The starting design was a 73-residue minibinder with three helices and a short C-terminal tail, and it had no reliably defined position on its target, a bacterial cupin domain-containing protein. All structures and changes in binding described here came from computation, and none was measured.

Target sequence: MNEKLLEIREFTGLGYQPLIDFGAWRVAILRYIDDLIPARIDQVERHNETDEVFVLIEGQAVLFLGEGGDTVTALHPQVMEPKKMYNVKRGVWHCAVLSRDASILIVENCDTGTANSDYWTLTAEMRQQIVETAHAEQPEWWG

Starting binder sequence: MREFTDEEVQAYAAAKRQGDFDEFRRILKYVNTGKDVDPDFAFETAEGAARMSKLYKRLARRLAAIGVVPRRI

Folding the sequences together gives this model.
Amino acid sequence: MNEKLLEIREFTGLGYQPLIDFGAWRVAILRYIDDLIPARIDQVERHNETDEVFVLIEGQAVLFLGEGGDTVTALHPQVMEPKKMYNVKRGVWHCAVLSRDASILIVENCDTGTANSDYWTLTAEMRQQIVETAHAEQPEWWG
Amino acid sequence: MREFTDEEVQAYAAAKRQGDFDEFRRILKYVNTGKDVDPDFAFETAEGAARMSKLYKRLARRLAAIGVVPRRI
């Protein structure tokens, strides 16, 4: 297929991969990586200049939304369902746990990166909440 | 709050690249607290977590400067 007519991209690797950038927006794929298992989640992130749309393509995932401002005061789990668009609003704390076969389509501003993002280290209580929630939804991801 | 040394940045990057989860978490905790303790660095207080978060933001900028991009979702 001529690239001037149709651009085709896929990603079967690990973690986050931008695939298509156009104008201000980007489409990426987020796949499983060992840092996204419940036992290893240690922080949330926020992107201060973009919303971030998540769509579950394959596998299973749980989004966690962090309530608060400069600190995170609570986590709110959202089990992802196929065919739904989950738009994490600009400046909202979030993280995700993924099953080994998970693939998630992501749409966000193409200039999103470390310079316009923040990170917050989870407390022991919040990490325990993540582990317990994931075990209730997807027990095979324990440990 | 002290700054990461160049050696600490390189050690963190290497541990992260190798998937040595206990080691890169230990480095963060050591720089934050001044103690070489258990690699499980969950903090007991919101103040401790906030301090670690500011420290990590500085580390992330240092890592980006040497071509190491933090995990992203």

Each mutant was made from the best design so far, called the baseline, and compared with it.

## Glutamate at position 21

Carrying F to E at position 21, the binder was predicted to bind less well than the baseline. The mutation put a negative charge in place of an aromatic ring on helix 2. Neither version could be placed on the target with confidence, so no contact explained the loss. F21 stayed.

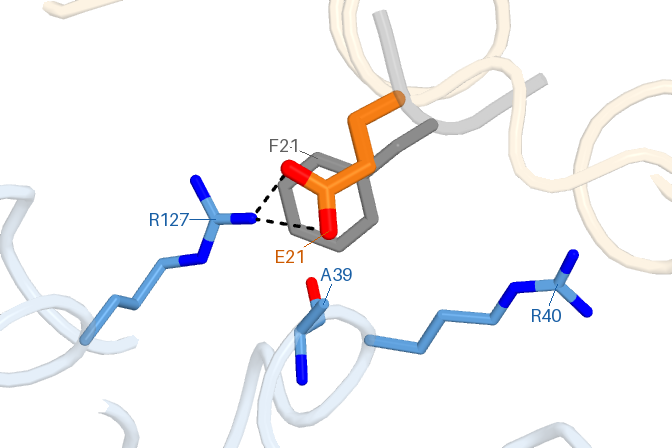
F to E at position 21, with the old binder laid onto the new pose, the old side chain in gray, the new one in orange and target A39, R40 and R127 in blue. Dashes in these pictures mark polar contacts in a single prediction; the text counts only contacts that most of the models share.

## Leucine at position 60

With A to L at position 60 included, the binder was expected to track the baseline closely. A larger hydrophobic side chain on helix 3 left the binding mode as uncertain as before, and it was not kept.

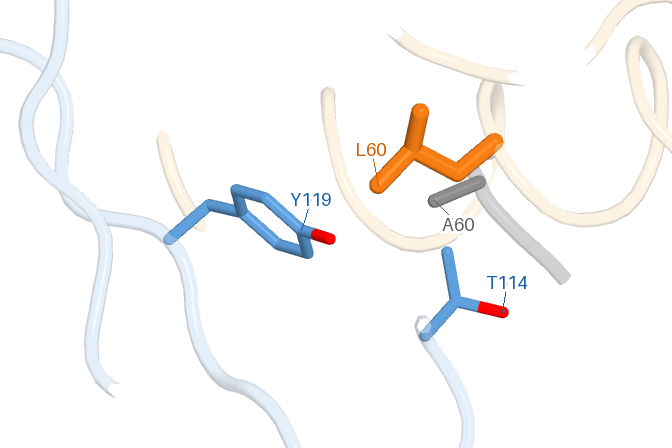
A to L at position 60, with target T114 and Y119.

## Isoleucine at position 42

Relative to the baseline, A to I at position 42 made an equivalent binder in the prediction. This added branched bulk to the loop before helix 3, but the binder still found no definite seat. A42 remained.

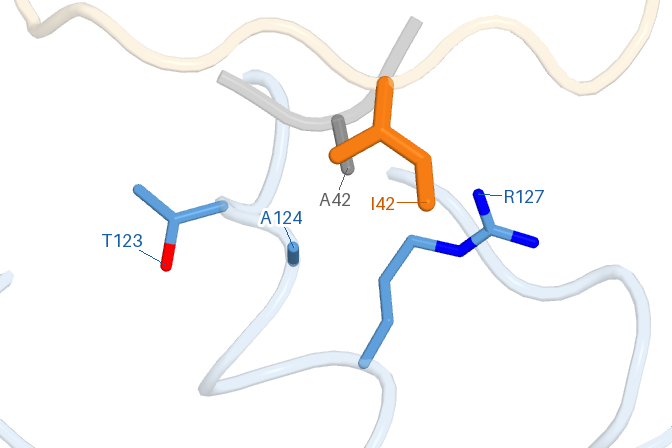
A to I at position 42, with target T123, A124 and R127.

## Tryptophan at position 72

The mutant with R to W at position 72 was probably indistinguishable from the baseline in computed binding. Trading a positive charge in the tail for a large ring did not settle the pose, and R72 was retained.

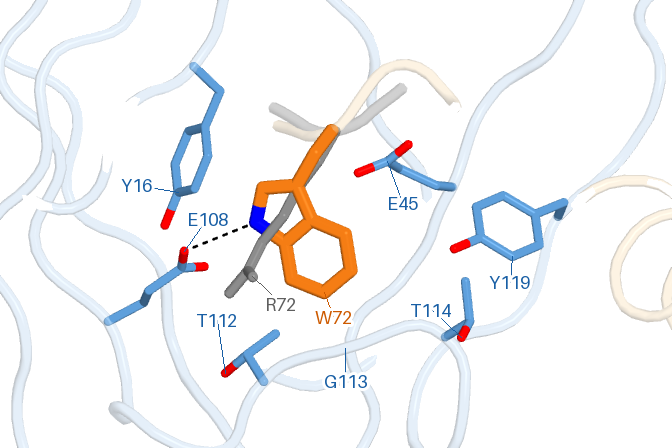
R to W at position 72, with target residues including Y16, E45 and E108.

## Serine at position 49

In the presence of A to S at position 49, predicted binding appeared greatly enhanced. The binder now took a defined position, with S49 on helix 3 resting against target W120 and hydrogen bonding to the backbone of target T121 and T123. Serine adds a hydroxyl with little extra bulk, which plausibly let the helix lie close while pairing with exposed backbone groups. This mutant became the baseline.

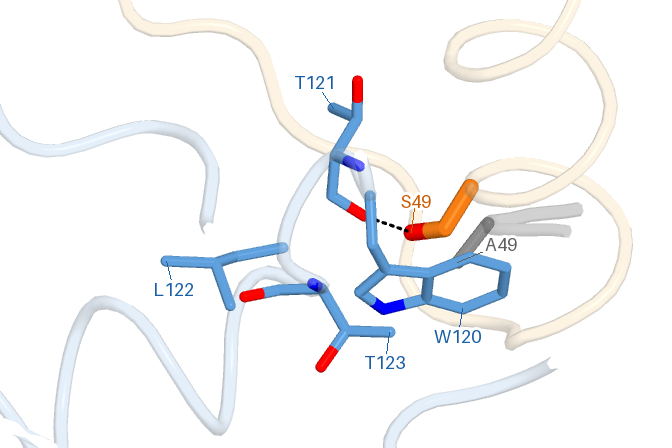
A to S at position 49, with target W120, T121, L122 and T123.

## Positions 16, 22, 25 and 56

Carrying K to Q at position 16, D to Y at position 22, R to K at position 25 and Y to F at position 56, the binder was impaired in modelled binding. On helix 1, Q16 lost the lysine's faint contact with target D35, while Y22 on helix 2 only grazed target R40. Binder K25 preserved the arginine's salt bridge to target D42 and hydrogen bond to the R40 backbone, and F56 lay against target Q43 and Y119 as the tyrosine had.

The backbone of binder I73 even gained a hydrogen bond to target E45. The contacts offered no clear cause for the decline, and the set was dropped.

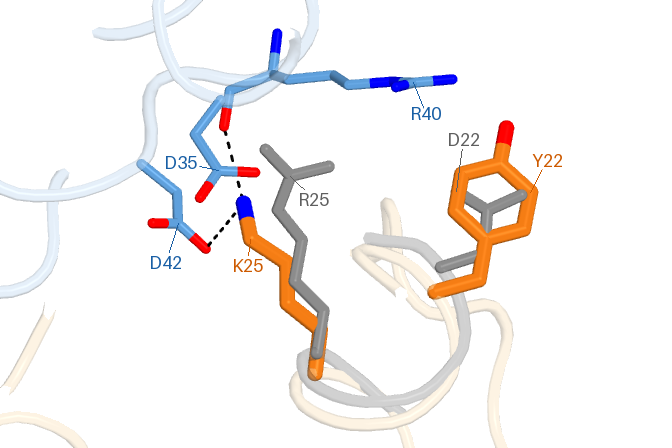
R to K at position 25 and D to Y at position 22, with target D35, R40 and D42.

## Arginine at position 21

With F to R at position 21 included, the binder was expected to outbind the baseline. F21 had leaned on target D35 and R40, whereas R21 kept only the R40 contact and brought like charges together. These contacts did not explain the gain, although a polar side chain may have suited this charged patch better than a phenyl ring. R21 joined S49 in the baseline.

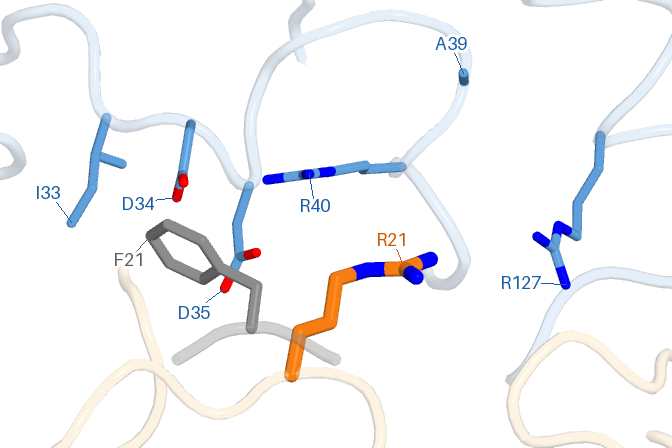
F to R at position 21, with target residues including D35, R40 and R127.

## Positions 24, 43, 61 and 69

Relative to the baseline, F to R at position 24, F to P at position 43, R to L at position 61 and V to E at position 69 together made a far better predicted binder. On helix 2, R24 formed a salt bridge with target D35, where F24 had made no lasting contact. In the loop, P43 kept the backbone-to-backbone hydrogen bond with target A124 and added packing against T121, perhaps also stiffening the loop.

Binder L61 on helix 3 settled against target T114, which R61 had only brushed. Position 69, previously out of steady contact, now hydrogen bonded to that threonine's side chain and backbone. Elsewhere, binder K29 moved away from the like charge of target R127, and binder R71 lost its packing and salt bridge with target D35. Each mutation added a contact, so none could be credited alone, and all four were carried forward.

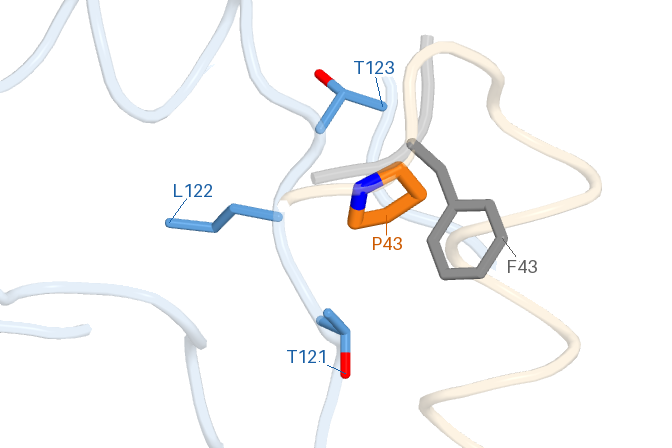
F to P at position 43, with target T121, L122 and T123.

## Lysine at position 72

The mutant with R to K at position 72 probably matched the baseline in computed affinity. R72 had paired with target D42 and touched Q43. K72 instead formed salt bridges with target E52 and E108 and lay against Y16 and T112. Binder I73 also reached target F54, and binder R25 bonded to the target R40 backbone. Exchanging one acidic site for another seemed an even trade, and R72 stayed.

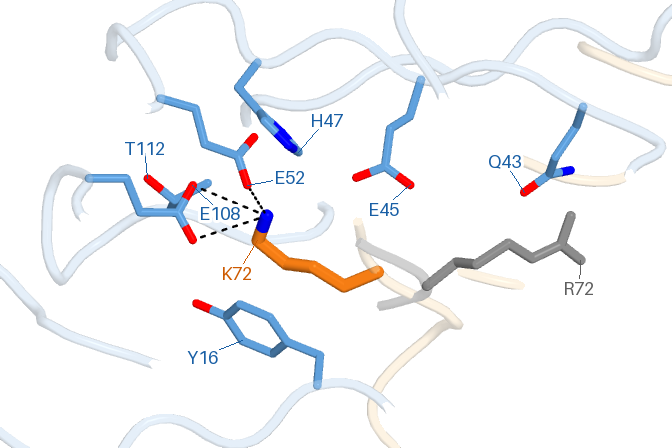
R to K at position 72, with target residues including Y16, Q43, E52, E108 and T112.

## Histidine at position 56

In the presence of Y to H at position 56, modelled binding appeared diminished. Y56 on helix 3 had packed against target Q43 and Y119. H56 still met Y119 but replaced the packing on Q43 with a hydrogen bond, suggesting that coverage by a larger, less polar ring was worth more here. Y56 was retained.

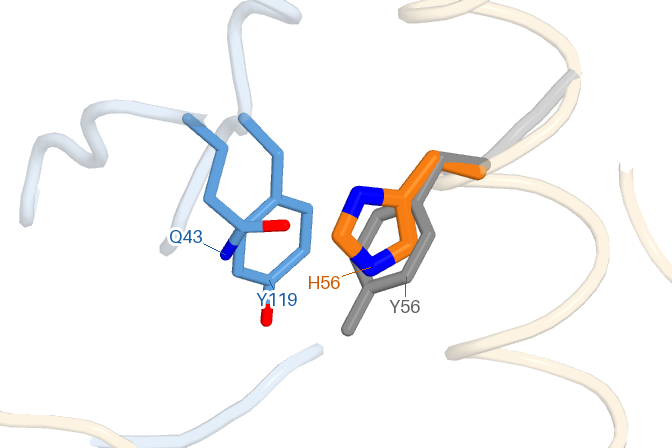
Y to H at position 56, with target Q43 and Y119.

## Alanine at position 56

Carrying Y to A at position 56, the binder fell below the baseline in predicted binding. A56 held neither target Q43 nor Y119. Binder A60 picked up contact with Y119, and binder I73 exchanged target L36 for F54, but these adjustments apparently could not replace the ring. The baseline was unchanged.

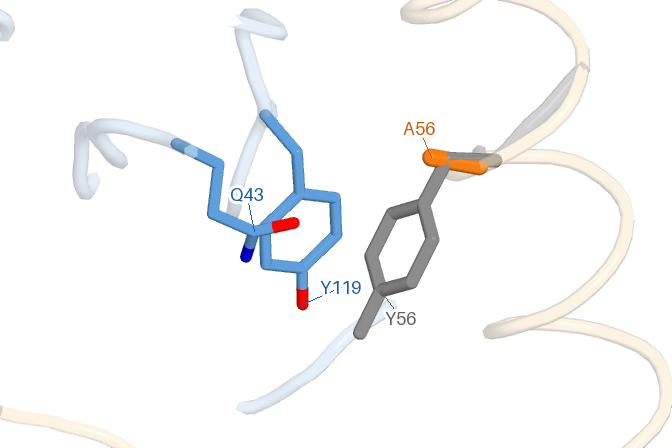
Y to A at position 56, with target Q43 and Y119.

## Positions 21, 53, 57 and 72

With R to K at position 21, S to A at position 53, K to H at position 57 and R to S at position 72 included, the binder was expected to underperform the baseline. Binder K21 formed a salt bridge with target D42 in place of the one R21 had by then made with D35. On helix 3, A53 still touched target W120 and bonded to T121 through its own backbone, but lacked the serine's bond to the T121 backbone.

H57 kept its packing on target Y119 but gave up the lysine's salt bridge to D118 and hydrogen bonds to the T114 and S117 backbone. Binder S72 exchanged contacts with target D42 and Q43 for a backbone bond to E45, and binder E69 lost its bond to the T114 side chain. Losing the long, charged K57 was a plausible cause, though no mutant isolated it. None of the four was kept.

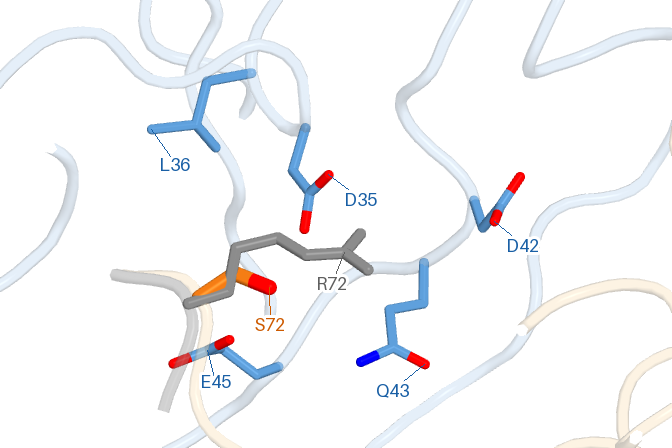
R to S at position 72, with target residues including D42, Q43 and E45.

## Positions 24, 46, 71 and 73

Relative to the baseline, R to M at position 24, A to P at position 46, R to H at position 71 and I to V at position 73 gave equivalent predicted binding. M24 lost the salt bridge to target D35, while binder K16 gained one. P46 on helix 3 skimmed target W120 and T123, as the alanine had.

In the tail, R71 had formed salt bridges with target E45, E52 and E108, whereas H71 rested on D35 and L36. Binder V73 stayed against target L30, H94 and C95, reached F54 and added backbone hydrogen bonds to E45, H47 and H94. Gains and losses may have cancelled, and the set was not adopted.

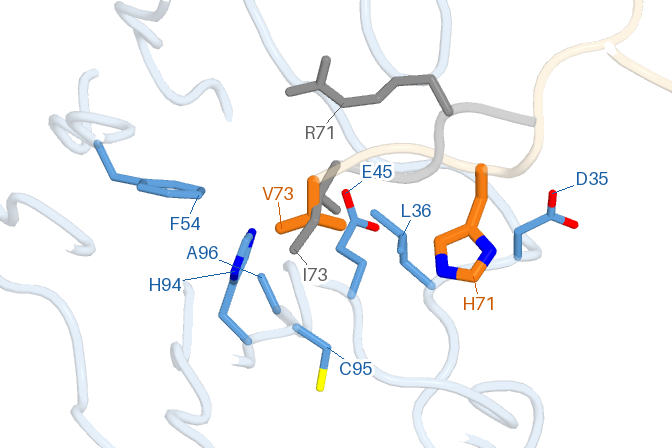
I to V at position 73 and R to H at position 71, with target residues including D35, L36, F54 and H94.

## Histidine at position 21

The mutant with R to H at position 21 was, by prediction, probably tighter than the baseline. R21 had made a salt bridge with target D35 and bonded to the R40 backbone, but sat near the positive charges of target R40 and R127. H21 simply lay against R40.

A mostly neutral, polar ring may have eased that repulsion while suiting the patch better than phenylalanine. Binder K16 took over the pairing with target D35, and binder R25 bonded to the target A39 backbone, although binder K29 again approached R127. H21 entered the baseline.

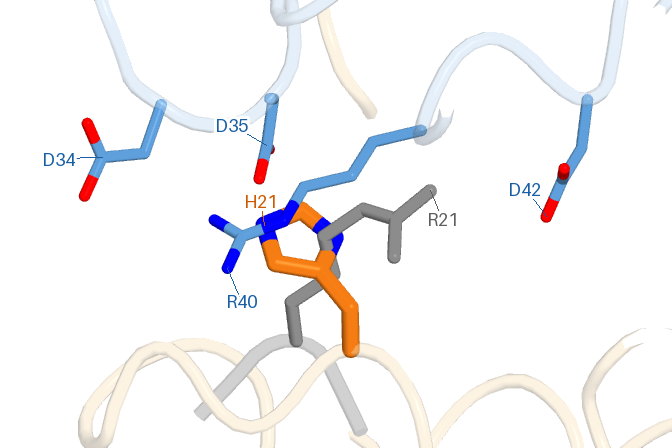
R to H at position 21, with target D34, D35, R40 and D42.

## Asparagine at position 64

In the presence of A to N at position 64, computed binding appeared unaffected. N64 on helix 3 turned a glancing contact with target T114 into a hydrogen bond. Meanwhile binder K16 lost its bridge to target D35 and binder R71 let go of target L36 and Q43, possibly offsetting the gain. A64 stayed.

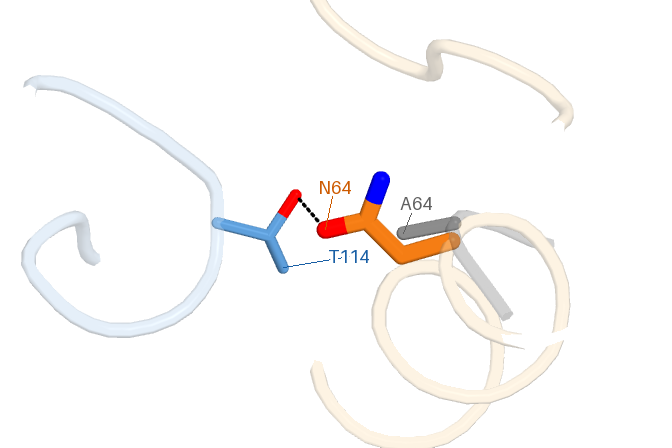
A to N at position 64, with target T114.

## Valine at position 73

Carrying I to V at position 73, the binder was essentially unchanged in predicted binding. The shorter terminal residue still nestled against target L30, E45, F54, C95 and A96, but lost contact with H94 and its backbone bonds to E45 and H47. The remaining, largely hydrophobic packing seemed sufficient. I73 was retained.

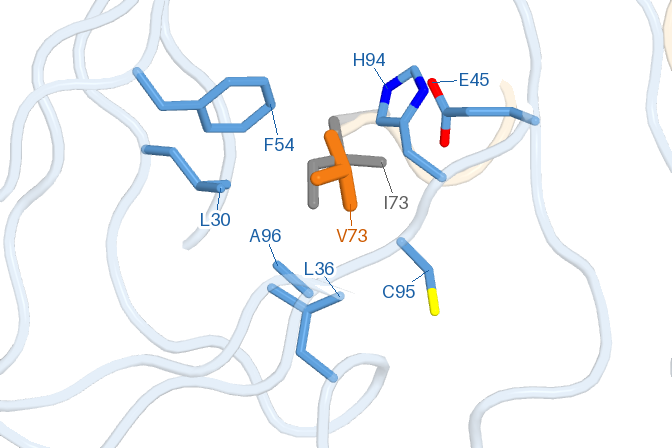
I to V at position 73, with target residues including L30, F54, H94, C95 and A96.

## Phenylalanine at position 56

With Y to F at position 56 included, the binder was expected to stay level with the baseline. F56 covered target Q43 and Y119 just as Y56 had, amid scattered gains and losses elsewhere. Taken with the histidine and alanine mutants, this suggested that the six-membered ring mattered and its hydroxyl was dispensable. Y56 remained.

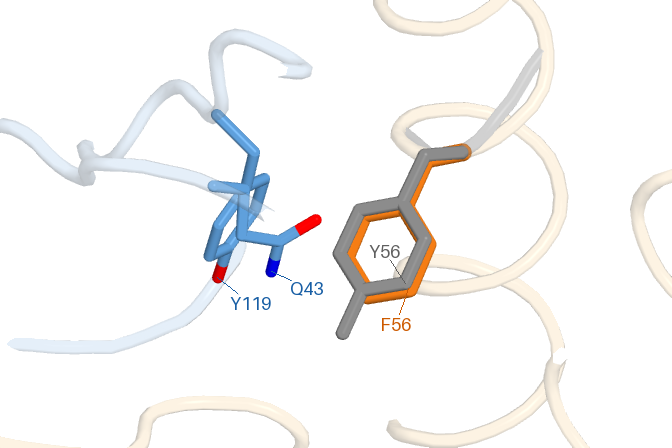
Y to F at position 56, with target Q43 and Y119.

## The resulting design

The best design was the mutant that introduced H21, predicted to bind far better than the start and with a confidently modelled interface. It differed from the start in having H21, R24, P43, S49, L61 and E69.

Final binder sequence: MREFTDEEVQAYAAAKRQGDHDERRRILKYVNTGKDVDPDFAPETAEGSARMSKLYKRLALRLAAIGVEPRRI

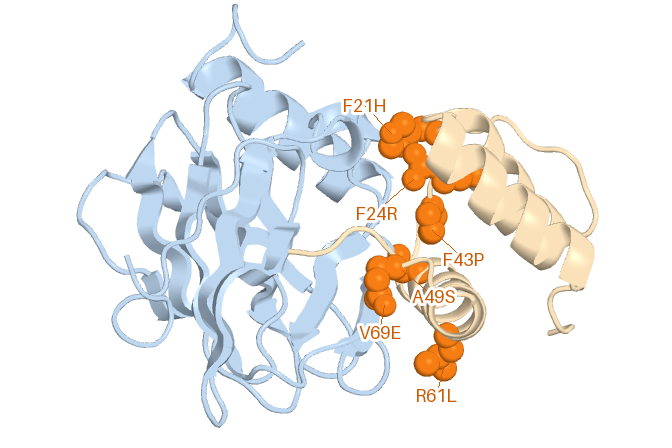
The whole final complex, with the target in pale blue, the binder in pale orange and the side chains that differ from the start as orange spheres.

## What the target favored

The predictions favored laying helix 3 along target residues 114 to 121. The clearest single gain came from a small hydroxyl side chain at binder position 49, next to target W120 and the T121 backbone, and binder S53 made matching contacts. Position 56 did best with tyrosine or phenylalanine against target Q43 and Y119. Lysine at 57 reaching target D118, leucine at 61 on T114 and proline at 43 on T121 also fitted, though each was tested only within a group.

Near target D35 and D42, the favored design had positive side chains at binder positions 16, 24 and 25, while position 21, beside target R40, did best with histidine. In the tail, the models placed a basic residue at 71 or 72 among target E45, E52 and E108, although its exact position varied and one mutant lost the R71 bridges at no net cost. Position 73 accepted isoleucine or valine against target L30, F54 and C95.

The predictions argued against histidine or alanine at 56 and, more tentatively, against glutamate at 21 or changing 21, 53, 57 and 72 together. A new hydrogen bond from 56 or 64 brought no predicted advantage when other contacts were given up alongside it.